# Refining a minibinder against a polymerase nucleotidyl transferase domain

Target, a bacterial polymerase nucleotidyl transferase domain-containing protein: MKRPDIVRRIAEVIHHIAPDAKTILYGSEARGDARHDSDIDLLILLDDSEELTPDRELELRRPLSELEAQTGVAINALVLLRHAWEQLVSPFTINVSREGIVL

Starting minibinder, 82 residues long: RKLFRKIARPILDMLYEIYFALQRMLNEEKEKVEKGEGSKLKAIILKILIFIIIGIMMFFNEIRRPIKEKLEKIEEKEEEQQ

Predicted complex (target, then binder):
Amino acid sequence: MKRPDIVRRIAEVIHHIAPDAKTILYGSEARGDARHDSDIDLLILLDDSEELTPDRELELRRPLSELEAQTGVAINALVLLRHAWEQLVSPFTINVSREGIVL
Amino acid sequence: RKLFRKIARPILDMLYEIYFALQRMLNEEKEKVEKGEGSKLKAIILKILIFIIIGIMMFFNEIRRPIKEKLEKIEEKEEEQQ
């Protein structure tokens, strides 16, 4: 992890909004080969007690967009329900499971 | 084209809207089935469609990553092996 301060701020924002969510950092930042201009890639898994709604997705995306503006670092977040993530097997799920860091 | 990658967020938002619509339809059909008025076949088809749209969302999210960054790393490693 090359930029732990930004990652910590992201984790704090998500924890405030969705304290039961599981947030996984993946991609170059998780592998440790990020550049200063690399994207931060996130997978946000909402707890099974929640619904994934348009309003809920926006609640998570809006403050992350504010962090992008403040830091100049692109933040890519995919929001899914935890059970949907656990039921799928693909190259993406394998890569994230292998390299991901739970925040 | 590079512009396509820059507009990737609106495309993902559209995929989310399709997912939300399908999930709403499935929830309504499940309630109808519990009342004896729904179709179990329709609910199964909706579950399959939801599975497909989640897969498309994951695939699209994977291709949003900078292709240039991946290609540069591959090219740099090949040059260093010379």
């Amino acid at each position: 992890m090359k930029r732990p301060d930004i990652v910590r701020r992201i984790a704090e924002v998500i924890h405030h909004i969705a304290p039961d969510a599981k947030t996984i950092l993946y991609g170059s930042e998780a592998r440790g080969d990020a550049r200063h201009d690399s994207d931060i890639d996130l997978l946000i898994l909402l707890d099974d007690s929640e619904e994934l709604t348009p309003d809920r997705e926006l609640e998570l995306r809006r403050p992350l967009s504010e962090l992008e503006a403040q830091t100049g670092v692109a933040i890519n977040a995919l929001v899914l329900l935890r059970h949907a993530w656990e039921q799928l097997v693909s190259p993406f799920t394998i890569n994230v499971s292998r390299e991901g860091i739970v925040l | 084209r590079k512009l396509f990658r820059k507009i990737a967020r609106p495309i993902l938002d559209m995929l989310y809207e399709i997912y939300f619509a399908l999930q709403r339809m499935l929830n309504e059909e499940k309630e109808k089935v519990e009342k004896g008025e729904g179709s179990k076949l329709k609910a199964i088809i909706l579950k399959i469609l939801i599975f497909i749209i989640i897969g498309i969302m994951m695939f699209f999210n994977e291709i949003r990553r900078p292709i240039k960054e991946k290609l540069e790393k591959i090219e740099e490693k090949e040059e260093e092996q010379q």

The target site centres on strands carrying Asp41 and Ile75 to Leu81. Around them lie a polar stretch from Tyr26 to Asp39, a largely hydrophobic patch including Trp85, Leu88 and Phe92, and a segment from Glu51 to Glu57.

All structures and binding outcomes here are computed rather than measured. Each mutant changes the binder and is compared with its parent, the best design so far.

## 1. L12Y/Y19W/R64Y

This mutant comes out behind in the prediction. It places larger or newly aromatic side chains on both binder helices, but neither it nor the starting design can be placed reliably on the target, so contacts cannot explain the difference.

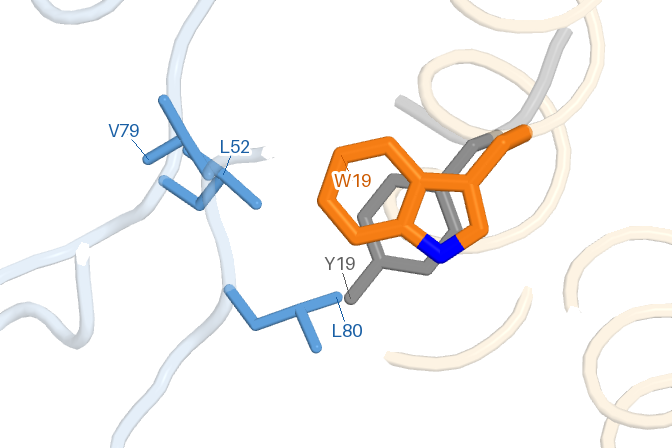
Y19W near target Leu52, Val79 and Leu80, with the old binder laid onto the new pose, the old side chain gray, the new one orange and target residues blue. The close-ups each come from a single predicted structure, whose polar contacts are dashed; only those that persist from model to model count as bonds in the text.

## 2. E62Q/R65V/K73E

Predicted affinity is far higher, and this mutant becomes the parent. The binder now adopts a definite pose. On its second helix, Gln62 rests against target Pro91 and Phe92, Val65 grazes target Tyr26, Gly27 and Asp41, and Glu73 just reaches target Arg35. Removing a charge beside hydrophobic rings may help, as may replacing a lysine near an arginine, but the changes share the credit.

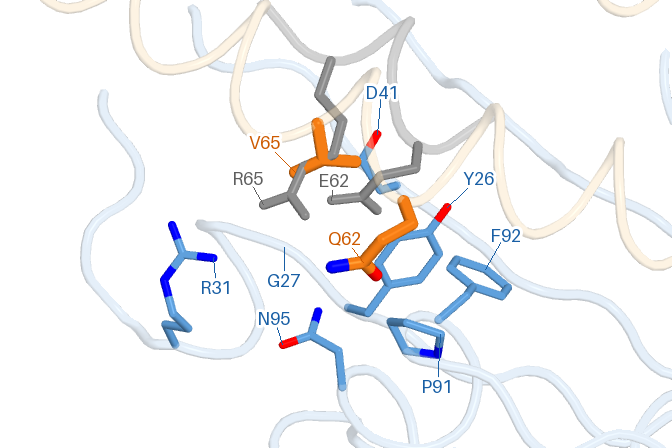
R65V and E62Q with target Tyr26, Gly27, Asp41, Pro91 and Phe92.

## 3. Y16I/E72W

The pair is predicted to impair binding severely. In the parent, binder Tyr16 lies against target Glu57 and hydrogen-bonds to the backbone of target Val79, while binder Glu72 bonds to target Ser38 and the Asp39 backbone. Isoleucine lacks the hydroxyl and tryptophan the carboxylate, which may be why the mutant has no reliable pose.

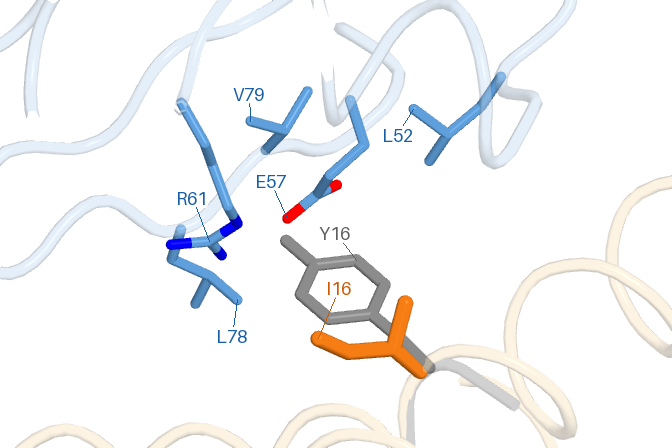
Y16I with target Leu52, Glu57, Arg61, Leu78 and Val79.

## 4. N61E/K68Q

This mutant is a better predicted binder and becomes the parent. Binder Glu61 keeps the asparagine's hydrogen bond to target Tyr26 and contact with Phe92, and its longer side chain also reaches target Leu78. Binder Gln68 stays against target Asp39 but gives up the lysine's salt bridge to target Asp41.

Elsewhere, binder Gln62 gains a hydrogen bond to the target's Phe92 backbone, and binder Arg64 loses its bond to target Tyr26. A closer fit around the hydrophobic patch plausibly outweighs the losses.

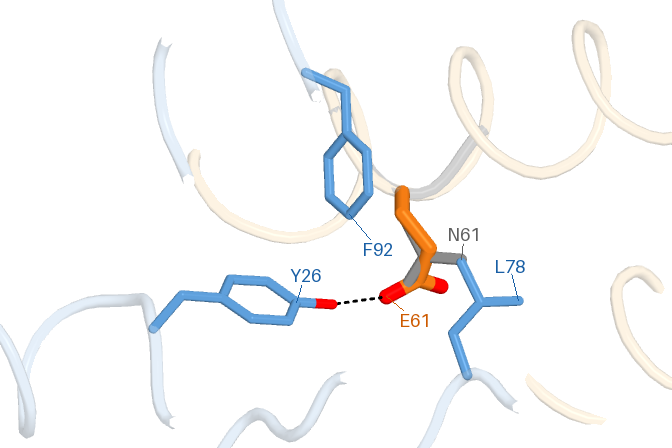
N61E with target Tyr26, Leu78 and Phe92.

## 5. G55F/E61L/R64N

By the model, this mutant is far less likely to bind, and its placement becomes uncertain. Leucine cannot make binder Glu61's hydrogen bond to target Tyr26, nor asparagine binder Arg64's salt bridge to target Asp41. Phenylalanine may also crowd target Leu88, which binder Gly55 already brushes.

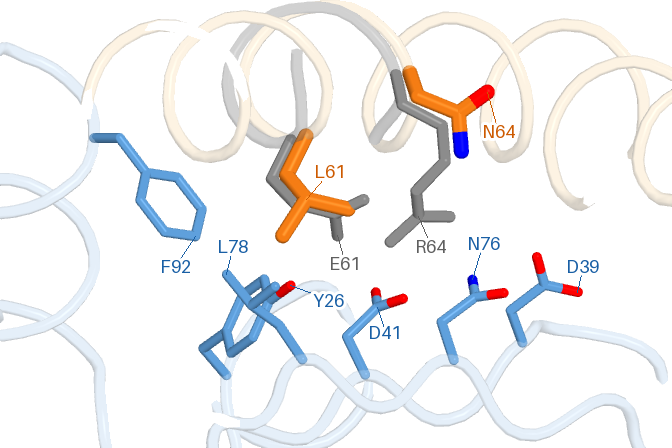
E61L and R64N with target Tyr26, Asp41, Asn76, Leu78 and Phe92.

## 6. D13Y

Predicted affinity is about the same, so the parent stays. Binder Tyr13 lies against target Arg61, which the aspartate only skims. Extra contact does not necessarily bring a predicted gain.

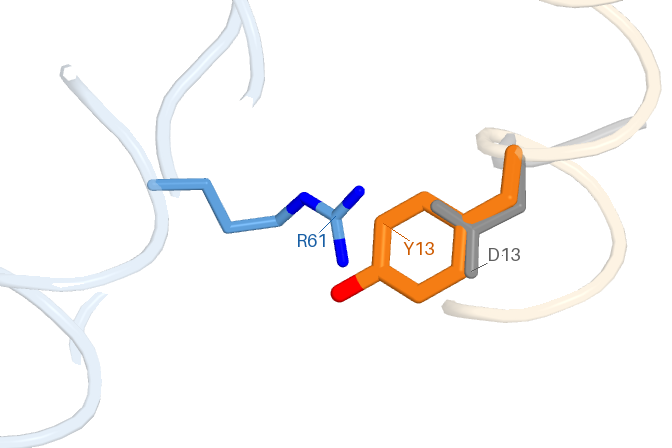
D13Y beside target Arg61.

## 7. M58D/Q62L/E72D

These changes come out far behind in the prediction. Binder Met58 nestles among target Leu80, Trp85, Leu88, Phe92 and Thr93, whereas aspartate reaches only Phe92 and probably pays for bringing charge into a greasy patch. Binder Leu62 keeps the glutamine's packing without its hydrogen bonds. The shorter binder Asp72 trades bonds to target Ser38 and Asp39 for a salt bridge to target Arg35.

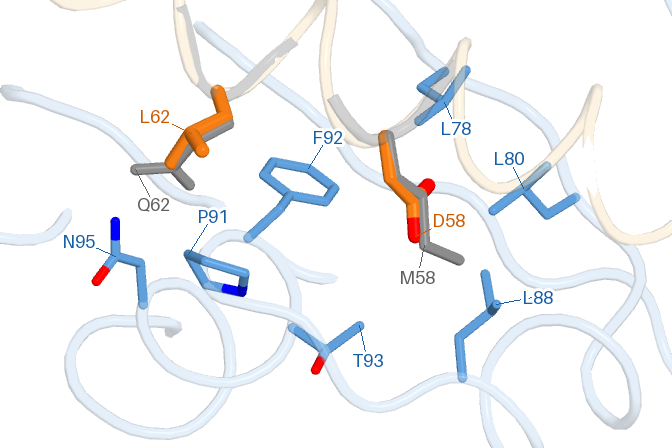
M58D and Q62L with target Leu80, Leu88, Pro91, Phe92, Thr93 and Asn95.

## 8. F51Y/V65R

The mutant is a poorer predicted binder, despite added contacts. Binder Tyr51 gains a hydrogen bond to target Gln87, and binder Arg65 forms a salt bridge with target Glu99. However, the arginine also approaches target Arg31, and binder Glu69 loses its bond to the target's Ser28 backbone. Repulsion and a disturbed neighbour may cancel the gains.

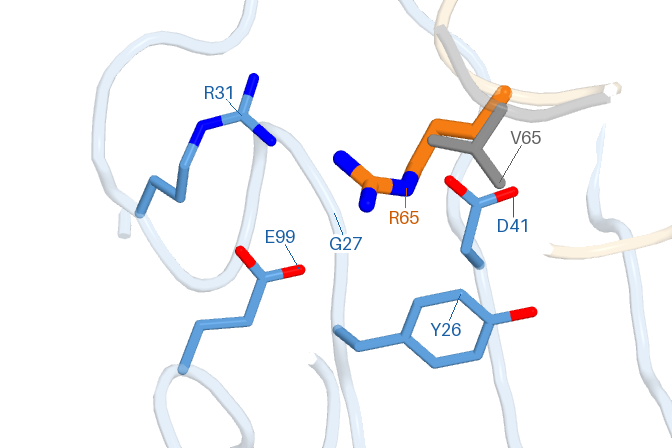
V65R with target Tyr26, Gly27, Arg31, Asp41 and Glu99.

## 9. Q62W/E72F

Predicted affinity is lower. Binder Trp62 still covers target Pro91 and Phe92, but loses the glutamine's hydrogen bonds to the target's Phe92 backbone and Asn95. Binder Phe72 leaves target Ser38 and Asp39 to lean on Arg35. Aromatic packing seems a poor exchange for these polar bonds.

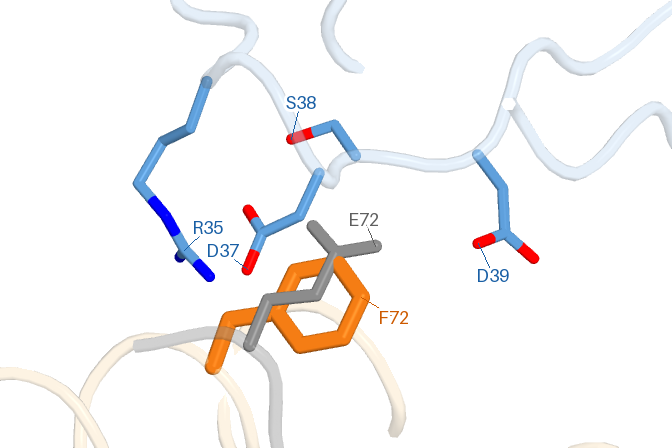
E72F with target Arg35, Asp37, Ser38 and Asp39.

## 10. M58W/R64W/E72L

This combination is predicted to impair binding greatly, and no dependable pose emerges. Rigid tryptophan may not fit where flexible binder Met58 does. The other changes remove binder Arg64's salt bridge to target Asp41 and binder Glu72's hydrogen bonds to the target loop.

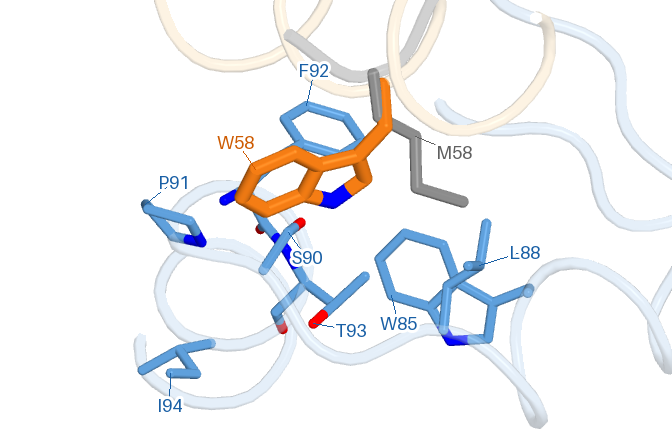
M58W, with the mutant laid onto the parent's pose, near target Trp85, Leu88, Phe92 and Thr93.

## 11. Q62N

The prediction is essentially level, and the parent is kept. Binder Asn62 retains the contacts with target Pro91 and Phe92 and the hydrogen bond to target Asn95. It loses the bond to the target's Phe92 backbone, which therefore appears dispensable.

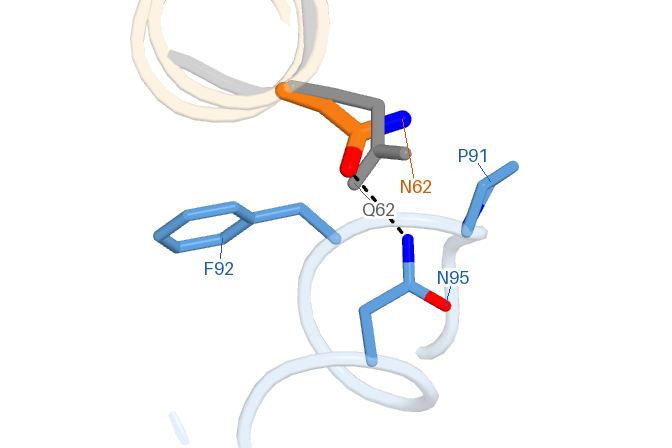
Q62N with target Pro91, Phe92 and Asn95.

## 12. F20Y/F51V/I54L

By the model, this mutant is about as likely to bind as the parent, which stays. Binder Tyr20 keeps the phenylalanine's packing and adds hydrogen bonds to target Glu57 and the Thr53 backbone. Meanwhile, binder Val51 hardly reaches target Leu88, and binder Leu54 loses touch with it. Gains and losses may balance, or all may be small.

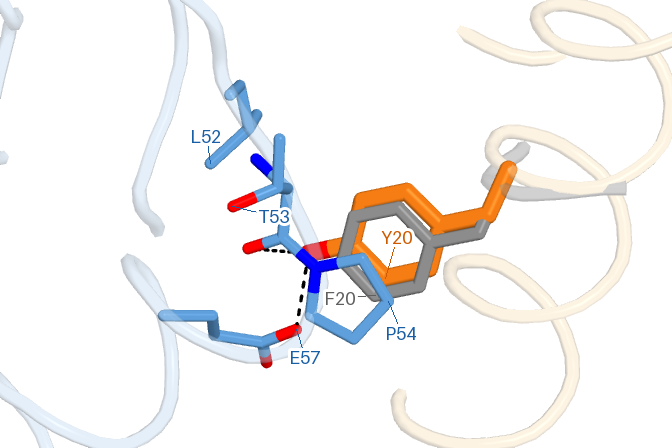
F20Y with target Leu52, Thr53, Pro54 and Glu57.

## 13. I54A/E69Y

Predicted affinity hardly moves, and neither change is carried forward. Binder Ala54 gives up the isoleucine's packing against target Ala84 and Leu88. Binder Tyr69 loses the glutamate's salt bridge to target Arg31 and bond to the Ser28 backbone, but lies along target Ser28, Asp33 and Arg35 and bonds to the Asp33 backbone. Removing a negative charge near target Asp41 may also compensate.

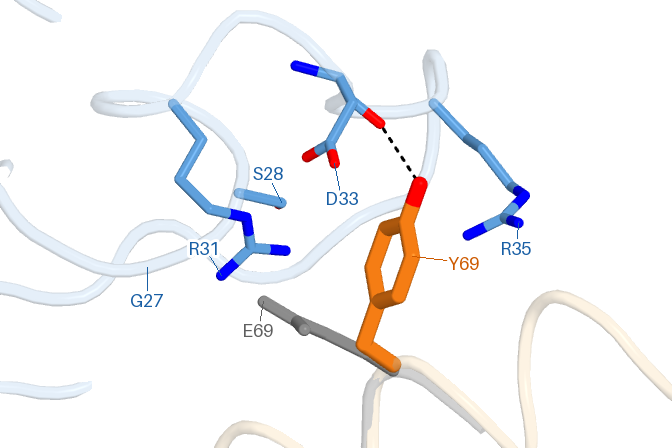
E69Y with target Gly27, Ser28, Arg31, Asp33 and Arg35.

## 14. M58I/R64N/E69Y

This mutant is a far poorer predicted binder, with no trustworthy placement. Since E69Y is tolerated in the previous mutant, suspicion falls on the other changes. Branched isoleucine may fit the hydrophobic patch less well than binder Met58, and binder Asn64 cannot form a salt bridge with target Asp41.

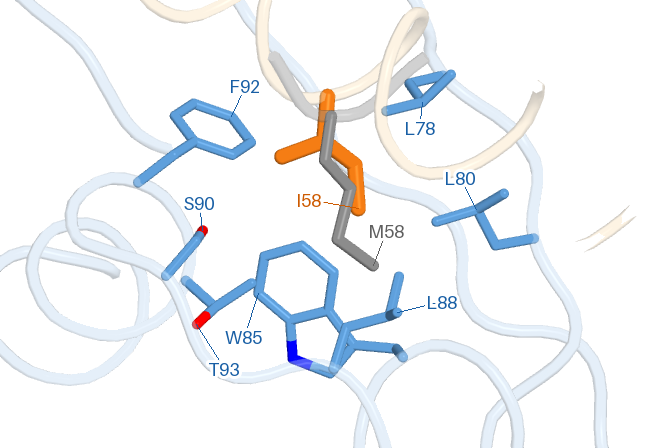
M58I with target Leu80, Trp85, Leu88, Phe92 and Thr93.

## 15. R9Y/M58V/Q68Y

The prediction puts this mutant far behind. Binder Tyr9 keeps a hydrogen bond to target Asn76 but loses the arginine's salt bridge to target Glu68 and bond to the Ile75 backbone. Binder Val58 falls short of target Leu80 and Thr93, and binder Tyr68 only grazes target Asp39. Contacts thin at every changed position, so none can be singled out.

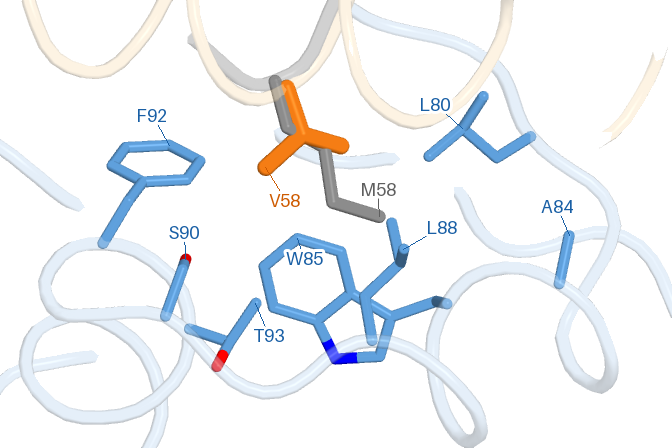
M58V with target Leu80, Trp85, Leu88, Phe92 and Thr93.

## 16. R9A

This change alone is predicted to impair binding. Alanine keeps none of binder Arg9's links to target Glu68, Ile75 and Asn76, and binder Arg5 also slips off target Ala74. The arginine's reach and charge appear to matter here.

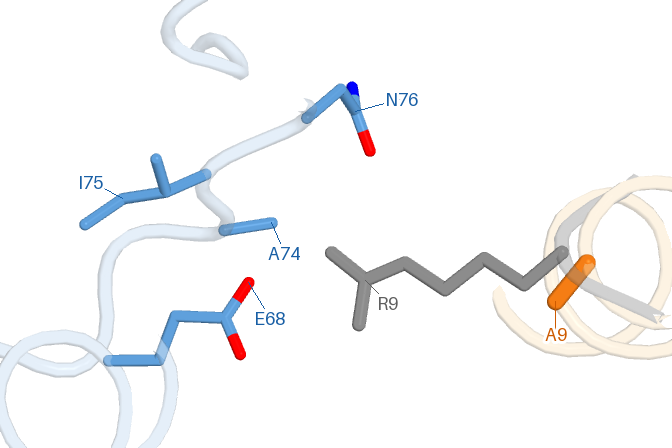
R9A with target Glu68, Ala74, Ile75 and Asn76.

## 17. R1S

The mutant comes out ahead in the prediction, and the change is kept. Binder Arg1 forms a salt bridge with target Asp37, whereas serine makes no lasting contact. Binder Phe20 gains contact with target Glu57, binder Phe51 loses target Gln87, and binder Glu75 nears the like-charged target Asp37. These shifts do not readily explain the improvement.

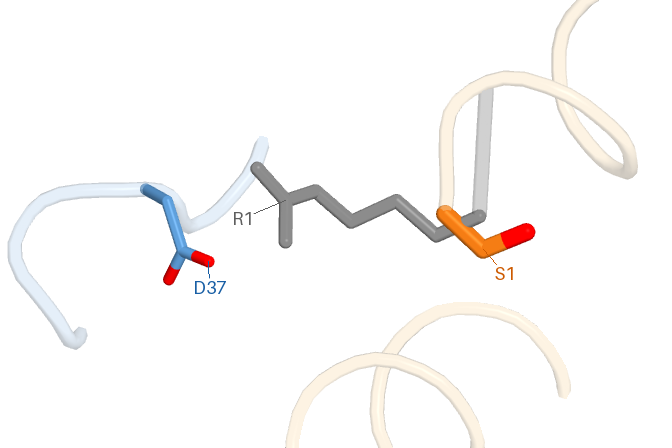
R1S near target Asp37.

## The best design and what the target favors

Mutant 17 is the best overall, far ahead of the start in the prediction and with a confidently modelled interface. It carries R1S/N61E/E62Q/R65V/K68Q/K73E.

Final sequence: SKLFRKIARPILDMLYEIYFALQRMLNEEKEKVEKGEGSKLKAIILKILIFIIIGIMMFFEQIRVPIQEKLEEIEEKEEEQQ

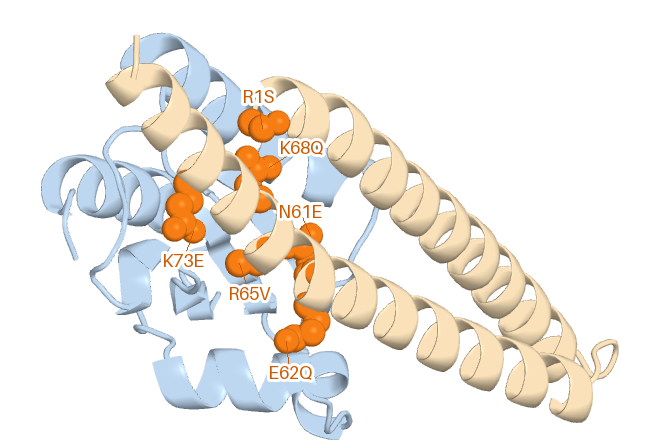
The final complex, with the target pale blue, the binder pale orange and side chains that differ from the start as orange spheres.

On the binder's first helix, the predictions favor a long, positive Arg9 facing target Glu68, a preference tested in isolation. Binder Tyr16 supplies a ring and a hydrogen bond to the target strand, while binder Tyr19 and Phe20 cover target Leu52.

On the second helix, the evidence comes mostly from combined changes. It favors flexible, hydrophobic Met58 in the target's Trp85, Leu88 and Phe92 patch, Glu61 bonding to target Tyr26, and Arg64 pairing with target Asp41. Binder position 62 suits an amide, glutamine or asparagine, that reaches target Asn95. Toward the target's polar stretch, the predictions favor small, neutral Val65, Glu72 bonding to target Ser38, and acidic Glu73 and Glu76 near target Arg35. Binder positions 13, 54 and 69 appear more forgiving, and serine is preferred to arginine at position 1.

The predictions disfavor trimming binder Arg9 to alanine, along with combinations that replace binder Tyr16, Met58, Arg64 or Glu72, or put a positive charge beside target Arg31. Extra aromatic bulk or an added salt bridge is no assurance of higher predicted affinity.